Client: What surface does this antibody Fv cover?

Consultant: A mostly helical face of a type II secretion system F family protein from an Armatimonadota bacterium, possibly a single domain of it. Charged and hydrophobic side chains mingle there.

Client: The target sequence is MTVSPTELDDFTRAFSSRVDSGESLTAVLGTLATTATNPTLSQAAADLVNDLRGGATLSQGMAKHPSVFDDEYRTVIRRGEATGRLDDALRILA

The starting Fv is VH: EVQLVESGGGLVQPGGSLRLSCATSGYTFTDYRIHWMRQAPGKGLEWVAGIYPDRGTTSHNQRFMDRFTISVDKSTSTAYMQMNSLRAEDTAVYYCARGRSRSVSSGSGALRVWGQGTLVTVSS VL: DIQMTQSPSSLSASVGDRVTITCRASQDILGVLNWYQQKPGKAPKLLIYYADNLQSGVPSRFSGSGSGTDYTLTISSLQPEDFATYYCQQRYGSLRTFGQGTKVEIK

Modelled complex:
């Protein structure tokens, strides 16, 4: 099922909000996997949890889901990771 | 091939109205924001407004929001800009453009695909 | 509102020259800045997005850099087809603003 820009935007706002509250990436993505109504987006979030636990970066995990997280989305995330400013990156995307 | 084509420009008297169209093709219309820019003769670019077709949500440069409104027709994949109470300073080429990214908020806000522009001349 | 100031407003240079155009924001825009090229009578063309990412199909002589309030577009070796006006554009704020433009003329 295709993820609409609205669904991705809602997902990203929730992601940003929960990261801003201080939750870990795996905790936030685990919650988003259960609350997302689009099954493609739910599965992508669950896969990202597994990727992070396996030592991949968020942007590396997102690269496995290019129909959800396009190259520009991932570019913003990668810069946030590299600069220690992932919260800012999510707010830019939100 | 992704294409945007503006139409509806022309000569209009001060105080008049004009409706511009931005016909789109080659992509899923509801997946991307559409933005309107203008460029007065010999001048720089100015952002006017944007619309996200799926939700119908708009963002506006406050300089224009009392006179210019934007809308979409999903069935024809066309965006519109209604311009009212036109003034001489509204004389410009008007462009529509589509975002680079599918995301509504898409990071950079870069405008990848542009139409050719349509000229609006407001002159007595 | 975030103001974008480009400098210089115009310049003349020879084929092969390194050209540098700057854009200054009135506040930190966290790299949310794009560069466009516009030739007379044509629509703008995206060159660089998100400060330093080269758009597909754009020649590698174009590059972007910068952070915070200060951003730079560089043309490493100016070509005759690079005669154009260049604009920066930010979207970090709610209002999308363009710089006033920099006209590049080939000597």

Numbering runs sequentially along each chain. How does the Fv sit?

Consultant: Heavy CDR-H2 meets target P5, T6 and D10, and CDR-H3 reaches D9, E72 and L93. The light chain covers target T75, V76, R79, D88 and I92. Every structure and outcome here is a computed prediction, with no laboratory measurement behind it.

Client: Taking the best design so far as the template for each variant, what does light D52->L do?

Consultant: Predicted affinity is about the same. This CDR-L2 aspartate forms a salt bridge with target R79, whereas leucine rests against the arginine, so nonpolar contact may stand in for the charge pair. Heavy Y52 also loosens from target P5 and T6. The template keeps light D52.

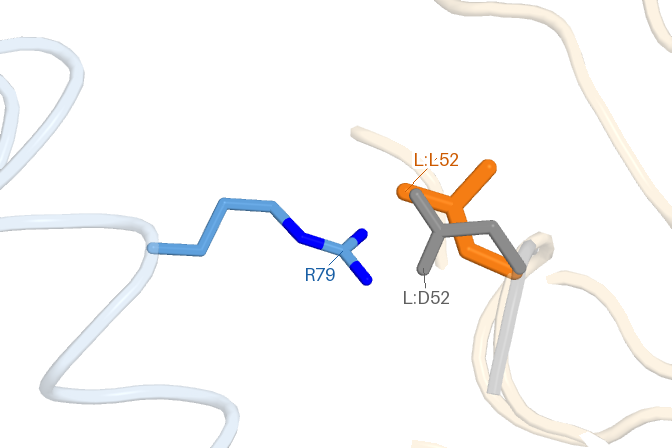
Light D52->L beside target R79, with the old side chain gray, the new one orange and target residues blue. Here and below, any dashes link polar atoms that lie close in one sampled model; the description keeps to bonds found in a majority of the models.

Client: What about heavy S103->R?

Consultant: The modelled interaction gets stronger. In CDR-H3, serine only grazes target P5 and L8, while arginine lies against L8, Y73 and L93. Its long carbon chain probably fills space that serine leaves open. Heavy S105 gains a backbone hydrogen bond to target D9, though heavy R55 loses its salt bridge with D10 and heavy Y52 loosens. This becomes the template.

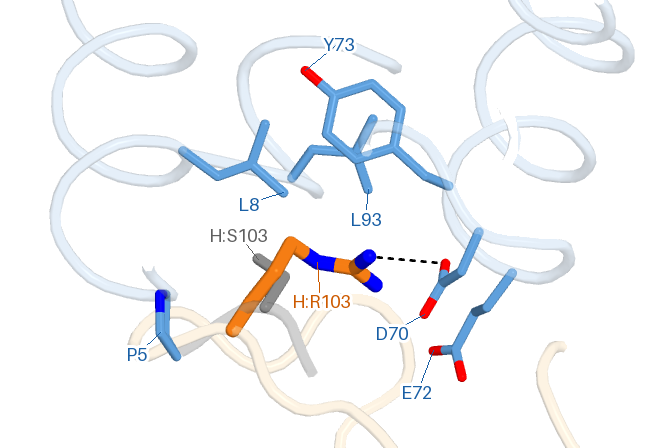
Heavy S103->R among target P5, L8, Y73 and L93.

Client: And heavy R103->Y with light N53->S?

Consultant: The pair is predicted to weaken binding greatly. The template has heavy R103 against target L8, Y73 and L93, and light N53, in CDR-L2, just brushing T75 and R79. The variant cannot be placed reliably, so its contacts are unknown. Losing the arginine is a plausible cause, but the replacements cannot be separated. Neither is kept.

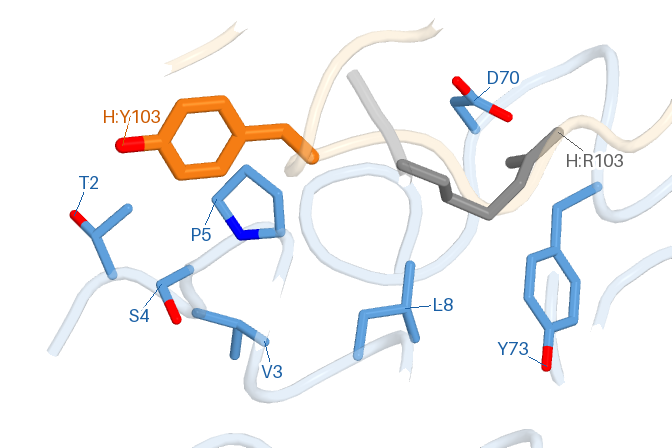
Heavy R103->Y near target P5, L8 and Y73.

Client: How does heavy S108->I fare?

Consultant: Predicted affinity is higher. This CDR-H3 serine hydrogen bonds to target E72; isoleucine leans on that glutamate instead, and heavy S101 picks up a hydrogen bond to it. The gain may come from covering the carbons of E72 while its charged tip still has a partner, although some neighboring contacts lapse. Heavy I108 joins the template.

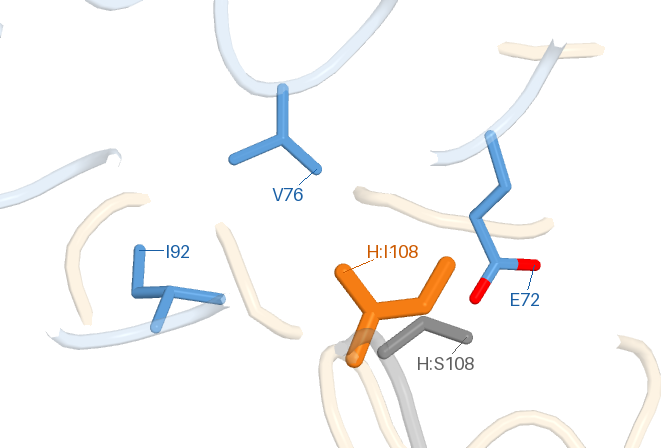
Heavy S108->I with target E72, V76 and I92.

Client: What happens with heavy R102->V?

Consultant: The modelled interaction gets much weaker. In CDR-H3, the arginine hydrogen bonds to the backbone of target V3 and rests on P5. With valine the Fv shifts, leaving this residue only skimming D70 and E72, and heavy R100 loses its salt bridge with target D71. The arginine's reach seems to help hold the loop in place, so it stays.

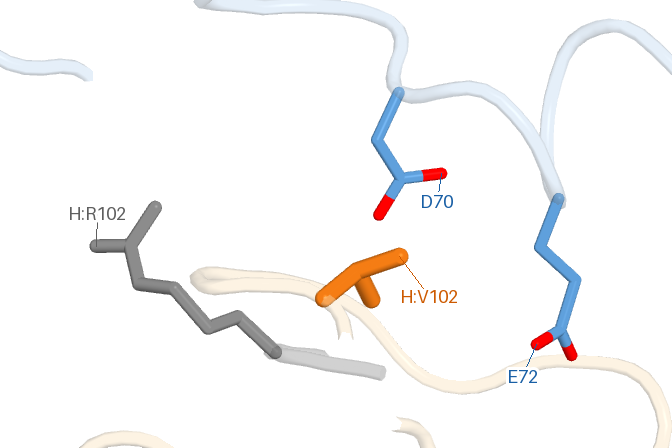
Heavy R102->V near target D70 and E72.

Client: And heavy R102->Y together with heavy R103->F?

Consultant: Predicted affinity is far lower. The template's arginines hydrogen bond to the backbone at target V3 and L93 and lie against P5 and L93. No trustworthy arrangement emerges for the variant. Rigid, neutral rings may be poor substitutes for flexible cations near this acidic surface, but neither can be blamed individually. The template stands.

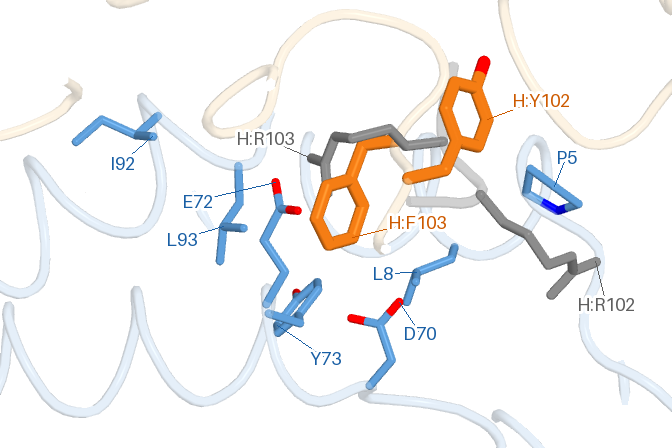
Heavy R102->Y and R103->F near target P5, L8, Y73 and L93.

Client: What of heavy G99->L with light N53->I?

Consultant: Together they are predicted to strengthen binding. Heavy position 99, at the base of CDR-H3, makes no consistent target contact either way, and light 53 stays at the fringe of T75 and R79. Elsewhere, heavy I108 reaches target V76 and light L30 reaches R85, while heavy R102 and light Y49 lose hydrogen bonds to V3 and D71. The effect may be indirect, and neither replacement earns the credit alone. Both are carried forward.

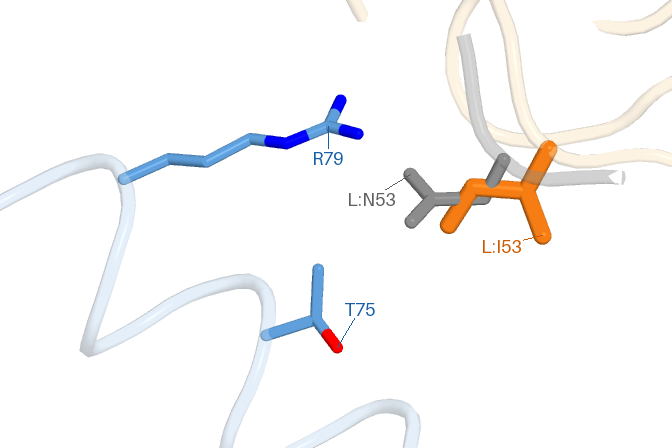
Light N53->I beside target T75 and R79.

Client: Does heavy I34->M make a difference?

Consultant: Predicted affinity is essentially unchanged. Neither side chain at this CDR-H1 position engages the target, which probably explains why the hydrophobic swap is tolerated. Isoleucine remains.

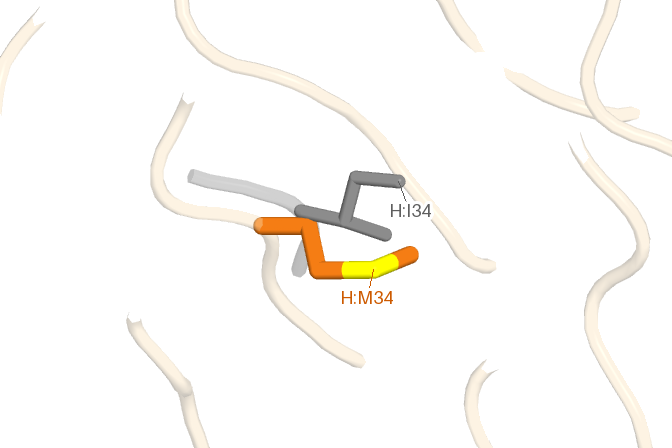
Heavy I34->M, with no target residue close enough to show.

Client: And heavy Y52->F?

Consultant: The modelled interaction holds about steady. By now this CDR-H2 tyrosine only brushes target P5 and T6. Phenylalanine settles against P5, but neither that contact nor the missing hydroxyl appears to matter much. The template keeps tyrosine.

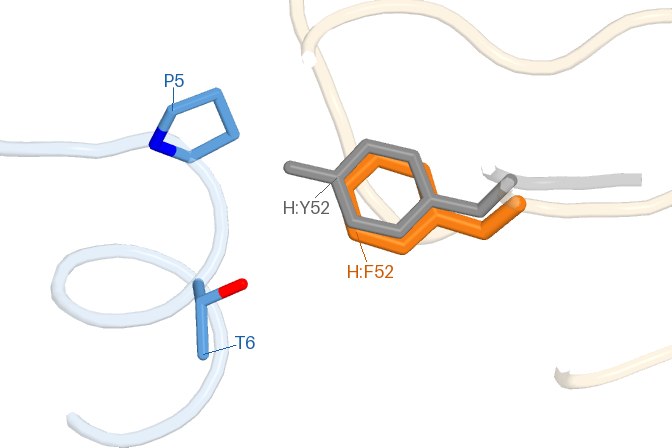
Heavy Y52->F beside target P5 and T6.

Client: How about heavy R103->H with heavy I108->K?

Consultant: This variant is predicted to weaken binding sharply. Histidine touches target L8 but lacks the arginine's hold on L93. Lysine gives up the isoleucine's contacts with E72 and V76 and only grazes R91 and I92. Heavy D31, R102 and V104 all leave target P5, and new contacts, including a salt bridge from heavy R33 to target D9, apparently cannot compensate. Either replacement could be responsible, and neither is kept.

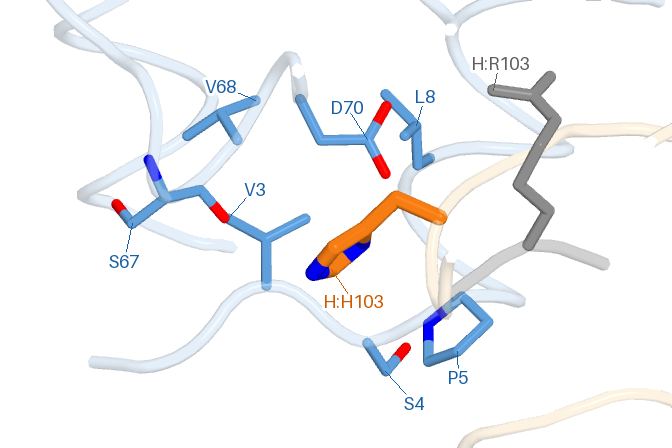
Heavy R103->H near target P5, L8 and D70.

Client: What does heavy T30->S do?

Consultant: Predicted affinity hardly moves. Both are small hydroxyl-bearing residues, and neither has a lasting target contact from this CDR-H1 position. The template is unchanged.

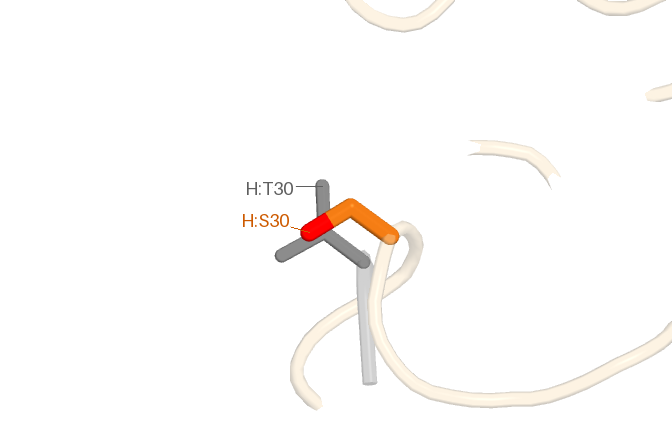
Heavy T30->S, with no target residue within view.

Client: And heavy Y52->D?

Consultant: The modelled interaction gets stronger. Tyrosine skims target P5 and T6, and aspartate makes no regular contact at all. However, heavy R102 regains its hydrogen bond to the V3 backbone, and heavy S105 trades one with the A94 backbone for one with D9. Since phenylalanine makes no difference, removing the ring or adding a charge may let CDR-H3 settle, though the contacts do not establish how. This becomes the template.

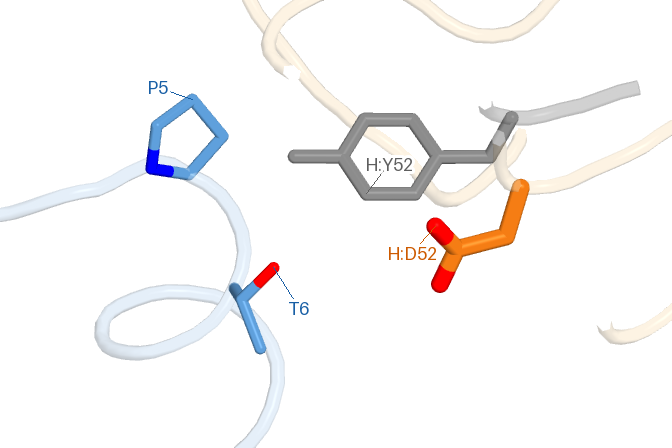
Heavy Y52->D near target P5 and T6.

Client: What about heavy I108->Y?

Consultant: Predicted affinity is much lower. Tyrosine keeps the contacts with target E72 and V76 and adds a hydrogen bond to the E72 backbone. Yet heavy R102 loses its hydrogen bond to target V3, and heavy R103 comes away from L93. The larger ring probably displaces the rest of the loop, so isoleucine stays.

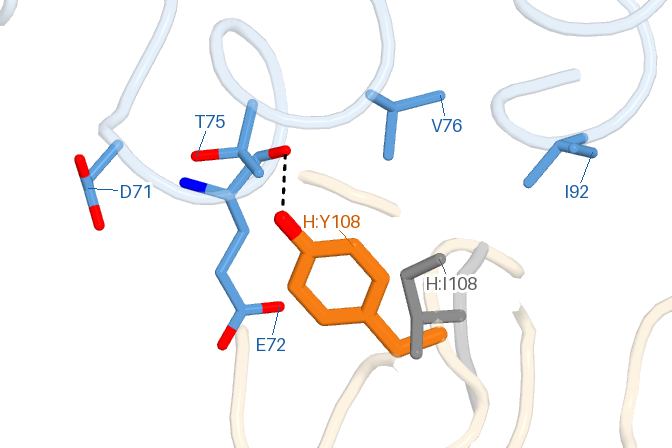
Heavy I108->Y with target E72, T75 and V76.

Client: And heavy G107->D?

Consultant: It is predicted to weaken binding severely. This CDR-H3 glycine lies at the edge of target I92, and aspartate finds no stable partner. Heavy I108 loses target V76, although heavy V104 and S105 gain backbone hydrogen bonds to D9. The loop may need glycine's flexibility, or the negative charge may be unwelcome near an acidic surface. Glycine is retained.

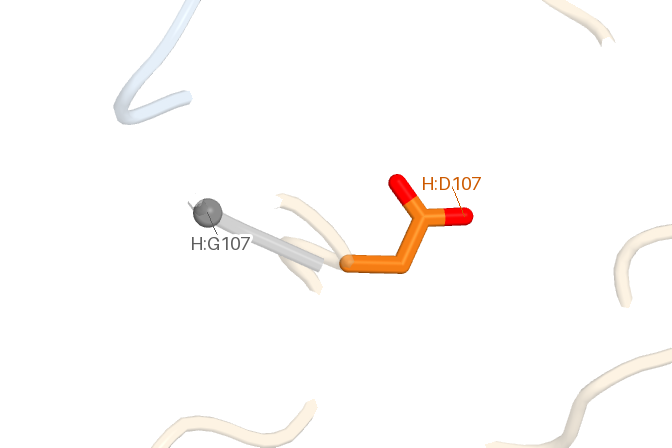
Heavy G107->D, with no target residue near enough to draw.

Client: What comes of heavy V104->M with light V32->I?

Consultant: The modelled interaction gets weaker. In CDR-H3, valine touches target P5 and D9, while methionine keeps only P5, and heavy R102 loses its hydrogen bond to V3. Light position 32, in CDR-L1, meets target I92 either way. That points toward the methionine, without isolating it. Both valines stay.

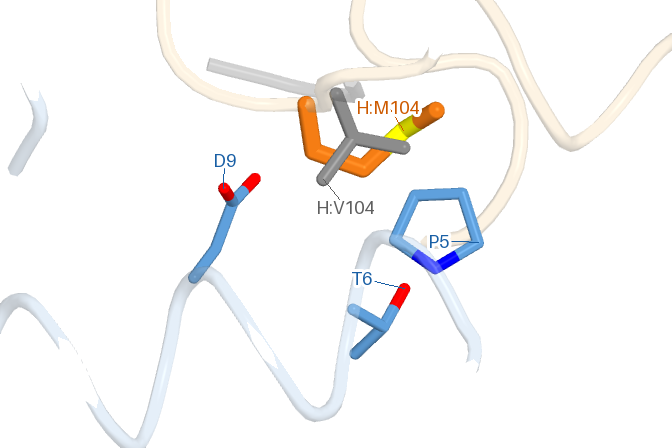
Heavy V104->M with target P5, T6 and D9.

Client: Which design is best overall?

Consultant: The one combining heavy Y52->D, G99->L, S103->R and S108->I with light N53->I. Its predicted affinity is far higher than the starting design's, and its interface is modelled with confidence.

Its sequence is VH: EVQLVESGGGLVQPGGSLRLSCATSGYTFTDYRIHWMRQAPGKGLEWVAGIDPDRGTTSHNQRFMDRFTISVDKSTSTAYMQMNSLRAEDTAVYYCARLRSRRVSSGIGALRVWGQGTLVTVSS VL: DIQMTQSPSSLSASVGDRVTITCRASQDILGVLNWYQQKPGKAPKLLIYYADILQSGVPSRFSGSGSGTDYTLTISSLQPEDFATYYCQQRYGSLRTFGQGTKVEIK

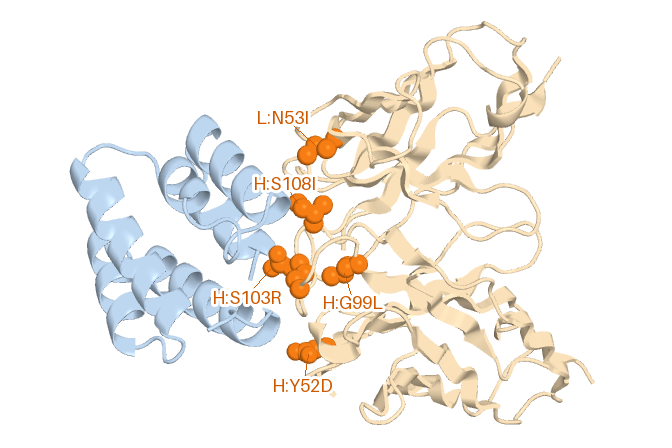
The final complex, with the target pale blue, the binder pale orange and side chains that differ from the start as orange spheres.

Client: So what does this target want from a binder?

Consultant: The predictions favor a CDR-H3 with long, flexible arginines at heavy 102 and 103, reaching target V3, P5 and L93, and a medium-sized branched hydrophobe at heavy 108 against E72 and V76. They also favor retaining glycine at heavy 107 and, less certainly, valine at heavy 104. Aspartate does better than a ring at heavy 52, and heavy L99 and light I53 help as a pair.

Around these, heavy R55 and R100 pair with target D10 and E72. Light L30, V32 and Y92 cover target I92, and light Y50 lies across T75, V76 and R79. Apart from light V32, these are never varied, so their importance is inferred from contacts alone. Light 52 accepts aspartate or leucine against target R79.

The predictions argue against giving up heavy R102 or R103, putting a bulky ring at heavy 108, or placing an acid at heavy 107. A new local contact seems worth little if it unseats the rest of CDR-H3.